The target is VapC, a bacterial ribonuclease. The binding site spans several of its helices and the neighbouring loops, and the binder is a nanobody.

Target sequence: MIVLDTNVVSEFMQPDPDGRVHAWLDELRTQEVWTAAPVVAELSLGIALLPVGAKRRLLTENFARVLDGFRERILPFATPDAIEYGRIVAGRRAAGRPISIGDAQIAAIAVRADAVIATRNVRDFEGTGARVVNPWLPEEER

Starting nanobody: QVQLQESGGGLVQPGGSLRLSCAASGTIQGVSRIGWYRQAPGKERELVASILLGFITKYAESVEGRFTISRDNVKNTLYLQMNSLKPEDTAMYYCRDSLSDSWGQGTQVTVSS

The two are predicted to dock like this:
Amino acid sequence: MIVLDTNVVSEFMQPDPDGRVHAWLDELRTQEVWTAAPVVAELSLGIALLPVGAKRRLLTENFARVLDGFRERILPFATPDAIEYGRIVAGRRAAGRPISIGDAQIAAIAVRADAVIATRNVRDFEGTGARVVNPWLPEEER
Amino acid sequence: QVQLQESGGGLVQPGGSLRLSCAASGTIQGVSRIGWYRQAPGKERELVASILLGFITKYAESVEGRFTISRDNVKNTLYLQMNSLKPEDTAMYYCRDSLSDSWGQGTQVTVSS
């Protein structure tokens, strides 16, 4: 089970994507691919902050299609995840490496689901107990 | 797992049209790239067209502007509309779902005068 972070999901919304994320996804086999409600929230906010215009309209359209593509494969942030969130944030604070609310929520969801997080920012999830992979790296470095 | 069944192949004259269908049994993930591949005798199998999330399309240069891929999630069916067909389009056409690594058995397209 793989959970896609915001930077991975946003590659499906771009008019000119990097291509490395698409190539990584095309090489996956026998995997269930999900995202999470905190990812959706971050993308929704990012679009809502854009000025009215062609870019905002395009990303709004593509966001709706991305959500439809995931369907029921969007993990919620529920009470058990919120308990795990507390453990993760406390652990990161104790290590002197504070974590953002969004990343801690994604990490909590992924740890409880026994999922691998796909992200460009592997260091953001260090010490959370989440397993991570970077789709922008070659297979041997991921 | 996912089982794929192609249909709609046949014999057609140059400049003609065909519509290929790929019916899926089982769940195809929306984030799975689904596509059409073709193999002519003595050649390697090549990508013709693929679709991701119902809107992110990719076409082989040789078919761009002539072929259109689409997906009907309700019917769980992938389509390839093939227009302005050329003899070079003659091949066995296969449907594939990347995340399940599933292939259909193929449908023959023959473009001949």

Numbering is sequential along each chain, with no antibody scheme. All structures and outcomes are computed, and none is confirmed by experiment. Each trial mutates the nanobody and is compared with the reference, the best design so far.

## Trial 1

Q: F55 in CDR2 rests against target N62 and R65. What does F to L at position 55 do?

A: Predicted affinity decreases sharply, and no reliable binding pose emerges. Leucine is still hydrophobic, and the contacts do not explain so large a loss.

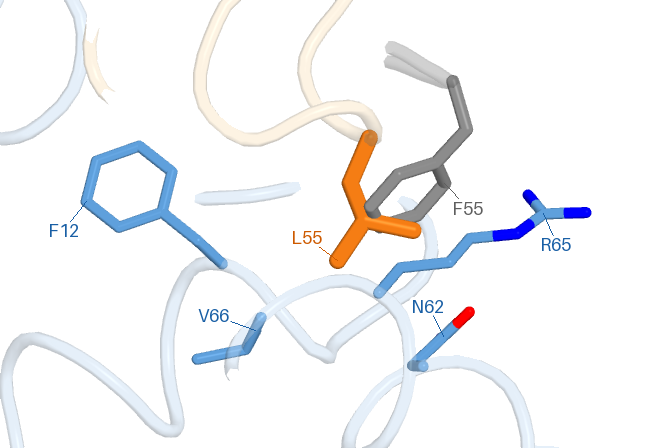
F to L at position 55 near target N62 and R65, with the old side chain gray, the new one orange and target residues blue. Here and below, any dashes link polar atoms that lie close in one sampled model; some don't hold up in repeat predictions, and the text doesn't count them.

## Trial 2

Q: T27 in CDR1 grazes target R73, while L52 in CDR2 contacts target F12 and L25. What follows from T to N at position 27 with L to E at position 52?

A: The modelled interface deteriorates badly, leaving the pose uncertain. A charge against hydrophobic residues is a plausible cause, though neither mutation is tested alone.

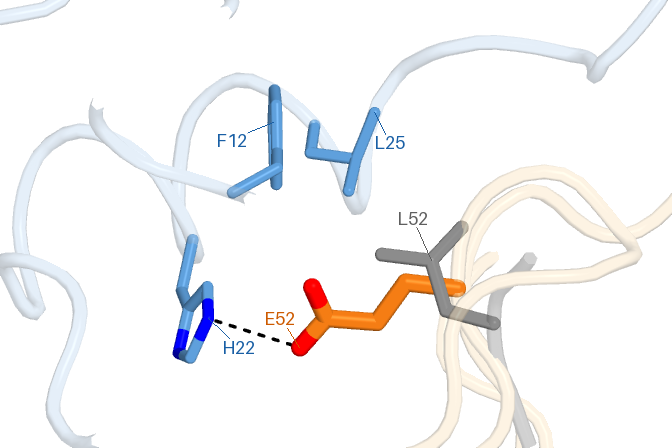
L to E at position 52, near target F12, H22 and L25.

## Trial 3

Q: S98 in CDR3 hydrogen-bonds through its backbone to target R29. How does S to W at position 98 fare?

A: Predicted affinity increases, and this design becomes the reference. W98 lies against target D26 in place of that bond, probably covering surface that serine cannot reach.

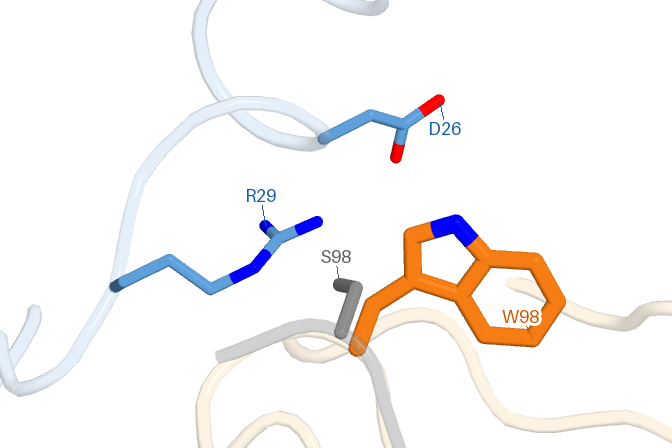
S to W at position 98, near target D26 and R29.

## Trial 4

Q: V31 in CDR1 contacts target V33 and F70, and binder L52 meets target F12 and L25. What about V to P at position 31 with L to I at position 52?

A: The predicted effect is strongly negative, with no dependable pose. Proline restricts the backbone and isoleucine branches closer to it than leucine, so either could disturb the fit.

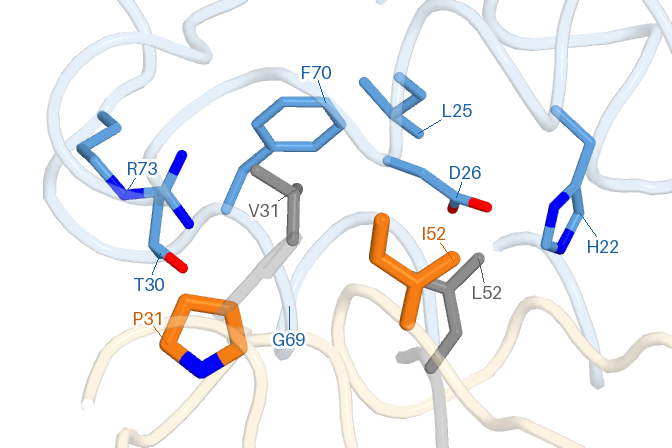
V to P at position 31 and L to I at position 52, near target L25, G69 and F70.

## Trial 5

Q: Binder F55 lies against target N62 and R65. What happens with F to I at position 55?

A: Predicted affinity is essentially unchanged, and the reference stays. I55 keeps both contacts, and binder G54 gains a backbone hydrogen bond to target R65. A ring seems unnecessary here, but why leucine fares so differently is unclear.

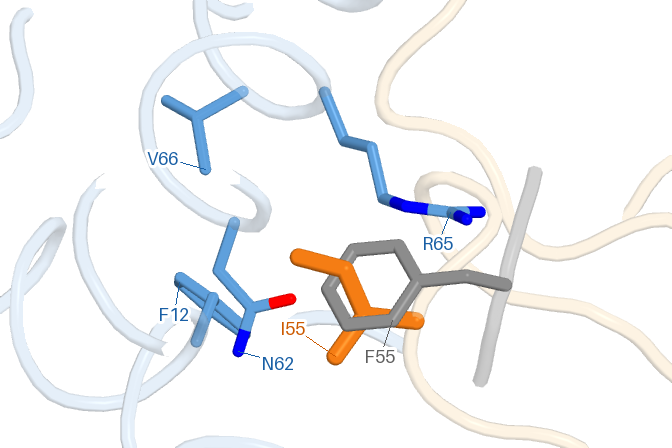
F to I at position 55, near target N62 and R65.

## Trial 6

Q: R33 in CDR1 forms a salt bridge with target D26, and D101 in CDR3 touches target R29. What comes of R to E at position 33 with D to E at position 101?

A: Predicted affinity decreases steeply, and the binder cannot be placed with confidence. Repulsion between E33 and target D26 is the likelier cause, although the mutations are not separated.

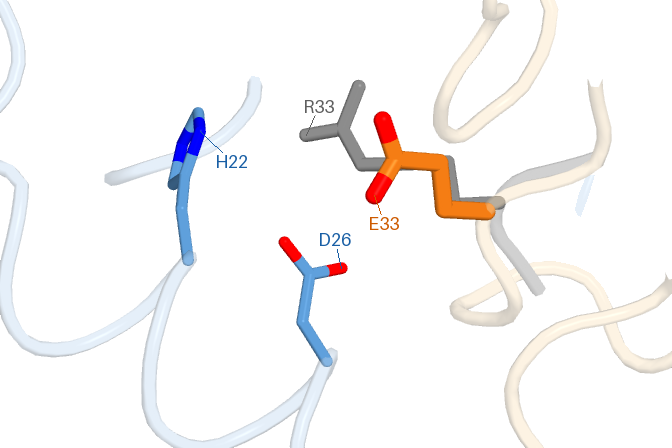
R to E at position 33, overlaid on the earlier pose near target H22 and D26.

## Trial 7

Q: I56 in CDR2 touches target F12 and H22. What is the effect of I to Y at position 56?

A: The modelled interface improves, and the mutation joins W98 in the reference. Y56 contacts target F12, P17 and H22 and hydrogen-bonds to the backbone from E11 to Q14. Binder F55 trades target N62 for P15. The ring probably fills space while carrying its hydroxyl to the backbone.

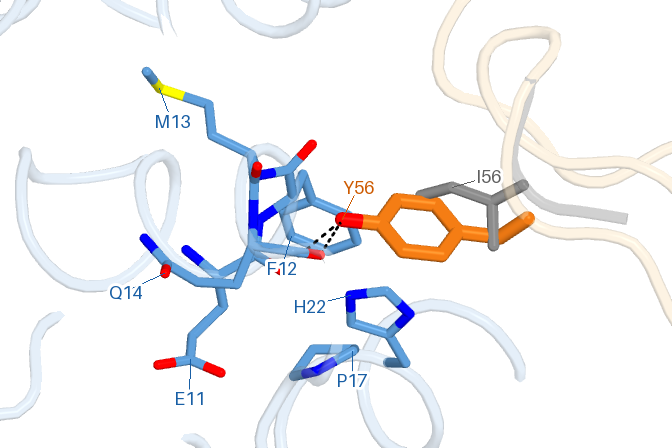
I to Y at position 56, near target E11 to Q14, P17 and H22.

## Trial 8

Q: Binder V31 now contacts target V33, G69 and F70, with a hydrogen bond between its backbone and G69's. How does V to E at position 31 turn out?

A: The predicted effect is negative and large, and the pose is unresolved. This hydrophobic patch probably cannot compensate for burying a carboxylate.

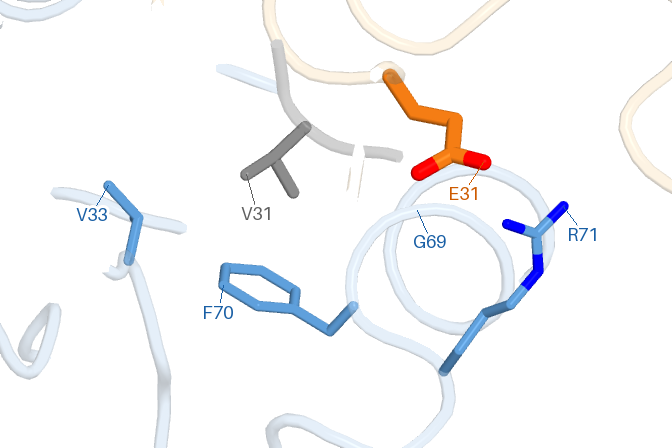
V to E at position 31, overlaid on the earlier pose near target V33, G69 and F70.

## Trial 9

Q: Binder Y56 bonds to the target's E11 to Q14 backbone and contacts F12, P17 and H22. What does Y to T at position 56 bring?

A: Predicted affinity decreases. T56 makes no lasting target contact, and binder F55 loses target P15, though binder L52 gains target H22. Threonine has a hydroxyl but is probably too short to use it here.

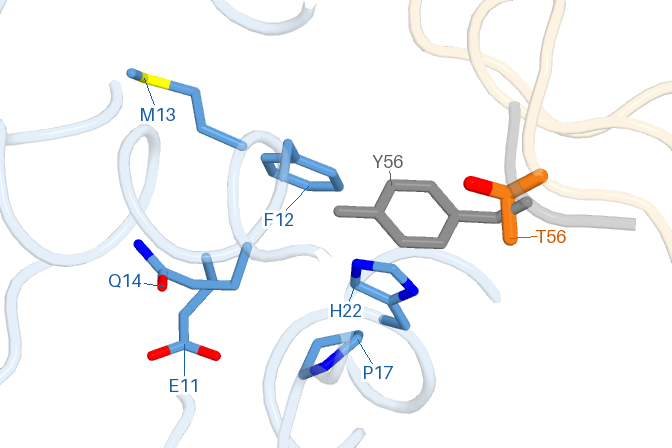
Y to T at position 56, near target E11 to Q14, P17 and H22.

## Trial 10

Q: L53 in CDR2 sits against target F12 and V66. What results from L to Y at position 53?

A: The modelled interface deteriorates severely, with no trustworthy pose. Tyrosine may be too bulky or too polar for this hydrophobic spot.

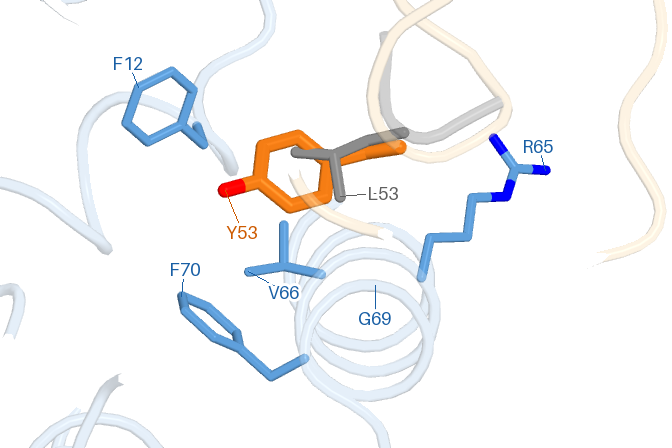
L to Y at position 53, near target F12 and V66.

## Trial 11

Q: G30 in CDR1 shares a backbone hydrogen bond with target G69. What happens with G to T at position 30?

A: Predicted affinity decreases greatly. T30 touches target G69 but loses the bond. Binder V31 also loses G69 and binder L53 loses target V66, while binder L52 gains target H22. The added side chain probably keeps the two backbones apart.

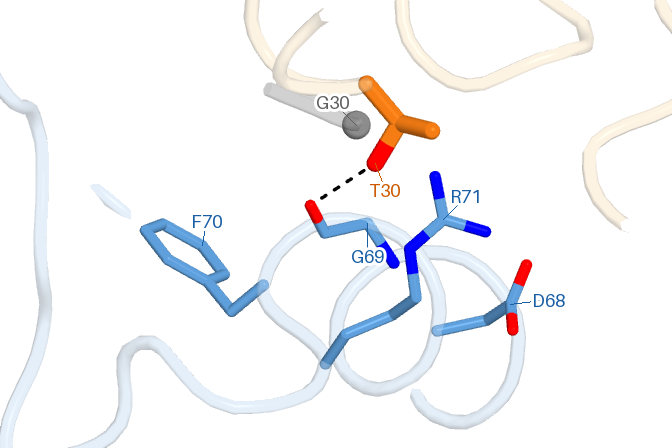
G to T at position 30, near target D68 to R71.

## Trial 12

Q: Binder R33 pairs with target D26, and binder Y56 holds the target's E11 to Q14 backbone. What follows from R to Q at position 33 with Y to L at position 56?

A: The predicted effect is heavily negative, and no convincing pose remains. Glutamine cannot form the salt bridge and leucine has no hydroxyl, so either loss or both may be responsible.

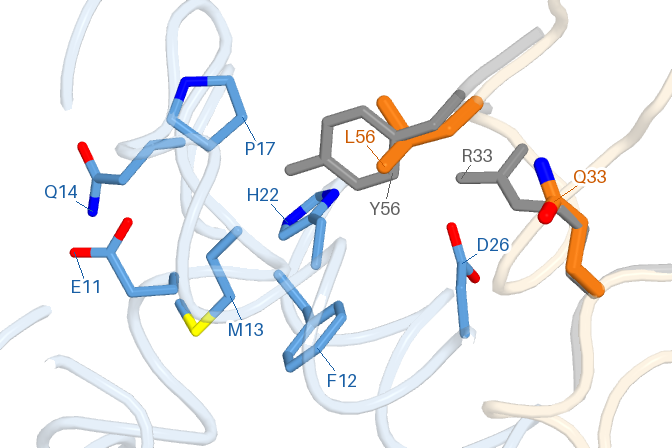
R to Q at position 33 and Y to L at position 56, overlaid on the earlier pose near target F12, H22 and D26.

## Trial 13

Q: Binder F55 touches target P15 and R65, and binder Y56 contacts target F12, P17 and H22. How does F to Y at position 55 fare with Y to D at position 56?

A: A large decrease in predicted affinity comes with an uncertain pose. Short, charged aspartate seems a poor substitute for the ring, but the share of Y55 is unknown.

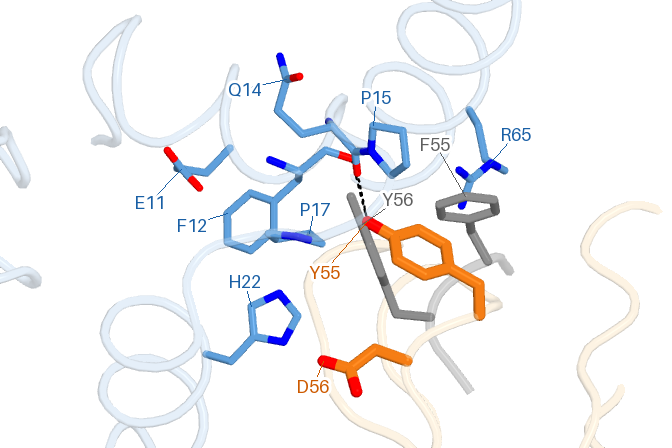
F to Y at position 55 and Y to D at position 56, near target F12, P15, H22 and R65.

## Trial 14

Q: Binder V31 meets target V33, G69 and F70, and binder F55 meets target P15 and R65. What about V to N at position 31 with F to Q at position 55?

A: The modelled interface deteriorates drastically, and the pose is in doubt. Both mutations put polar amides in place of hydrophobic groups, which may weaken packing at either site.

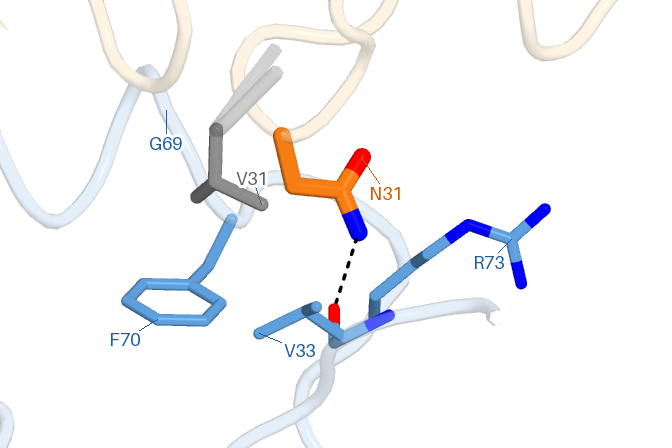
V to N at position 31, near target V33, G69 and F70.

## Trial 15

Q: Binder W98 rests on target D26. What does W to R at position 98 do?

A: The predicted effect is negative. R98 touches target D26 and bonds to its backbone, but sits near the like-charged target R29. Binder V31 loses its bond to target G69 and binder F55 loses target P15, while binder L52 gains target H22. Repulsion and the missing ring may outweigh the gains.

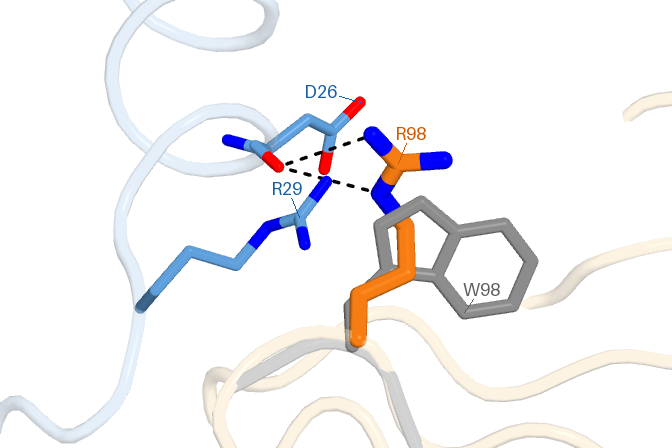
W to R at position 98, near target D26 and R29.

## Trial 16

Q: Binder F55 touches target P15 and R65. L99 in CDR3 contacts target L28 and V33 and shares a backbone bond with target T30. What comes of F to I at position 55 with L to I at position 99?

A: Predicted affinity increases, and both mutations enter the reference. I55 contacts target N62 and R65, and binder G54 gains a backbone bond to R65. I99 keeps only the bond to target T30. I55 alone made little difference in an earlier reference, and I99 is never tested alone, so the source of the gain is unclear.

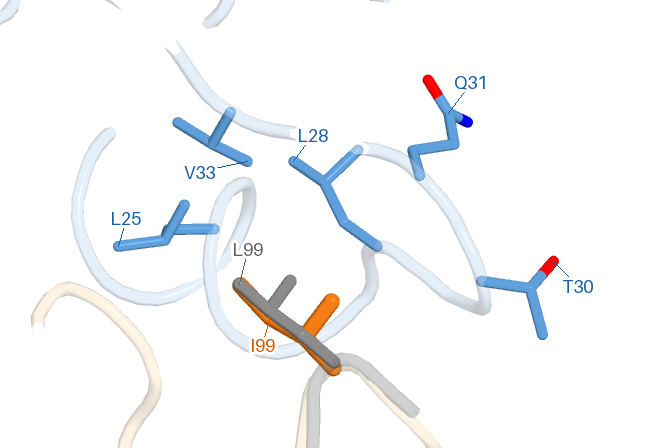
L to I at position 99, near target L28, T30 and V33.

## The resulting design

The best design carries I55, Y56, W98 and I99. Its modelled interface is confident, and its predicted affinity is far above that of the start.

Final nanobody: QVQLQESGGGLVQPGGSLRLSCAASGTIQGVSRIGWYRQAPGKERELVASILLGIYTKYAESVEGRFTISRDNVKNTLYLQMNSLKPEDTAMYYCRDWISDSWGQGTQVTVSS

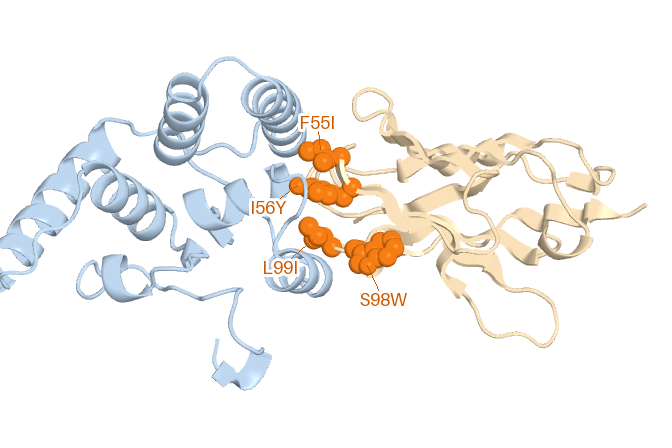
The final complex, with the target pale blue, the binder pale orange and the changed side chains as orange spheres.

## What the target wants

In CDR1, the predictions favor glycine at position 30 against the target's G69 backbone, valine at 31 on target V33 and F70, and arginine at 33 opposite target D26. In CDR2, they favor leucines at 52 and 53 on target F12, isoleucine or phenylalanine at 55 by target R65, and tyrosine at 56, reaching the target backbone around M13. In CDR3, they favor tryptophan at 98 over target D26 and accept isoleucine at 99, whose backbone pairs with target T30.

They disfavor threonine at binder positions 30 and 56, glutamate at 31, tyrosine at 53, leucine at 55 and arginine at 98. A charge at 52 and loss of the positive charge at 33 also look unfavorable, though that evidence comes only from paired mutations.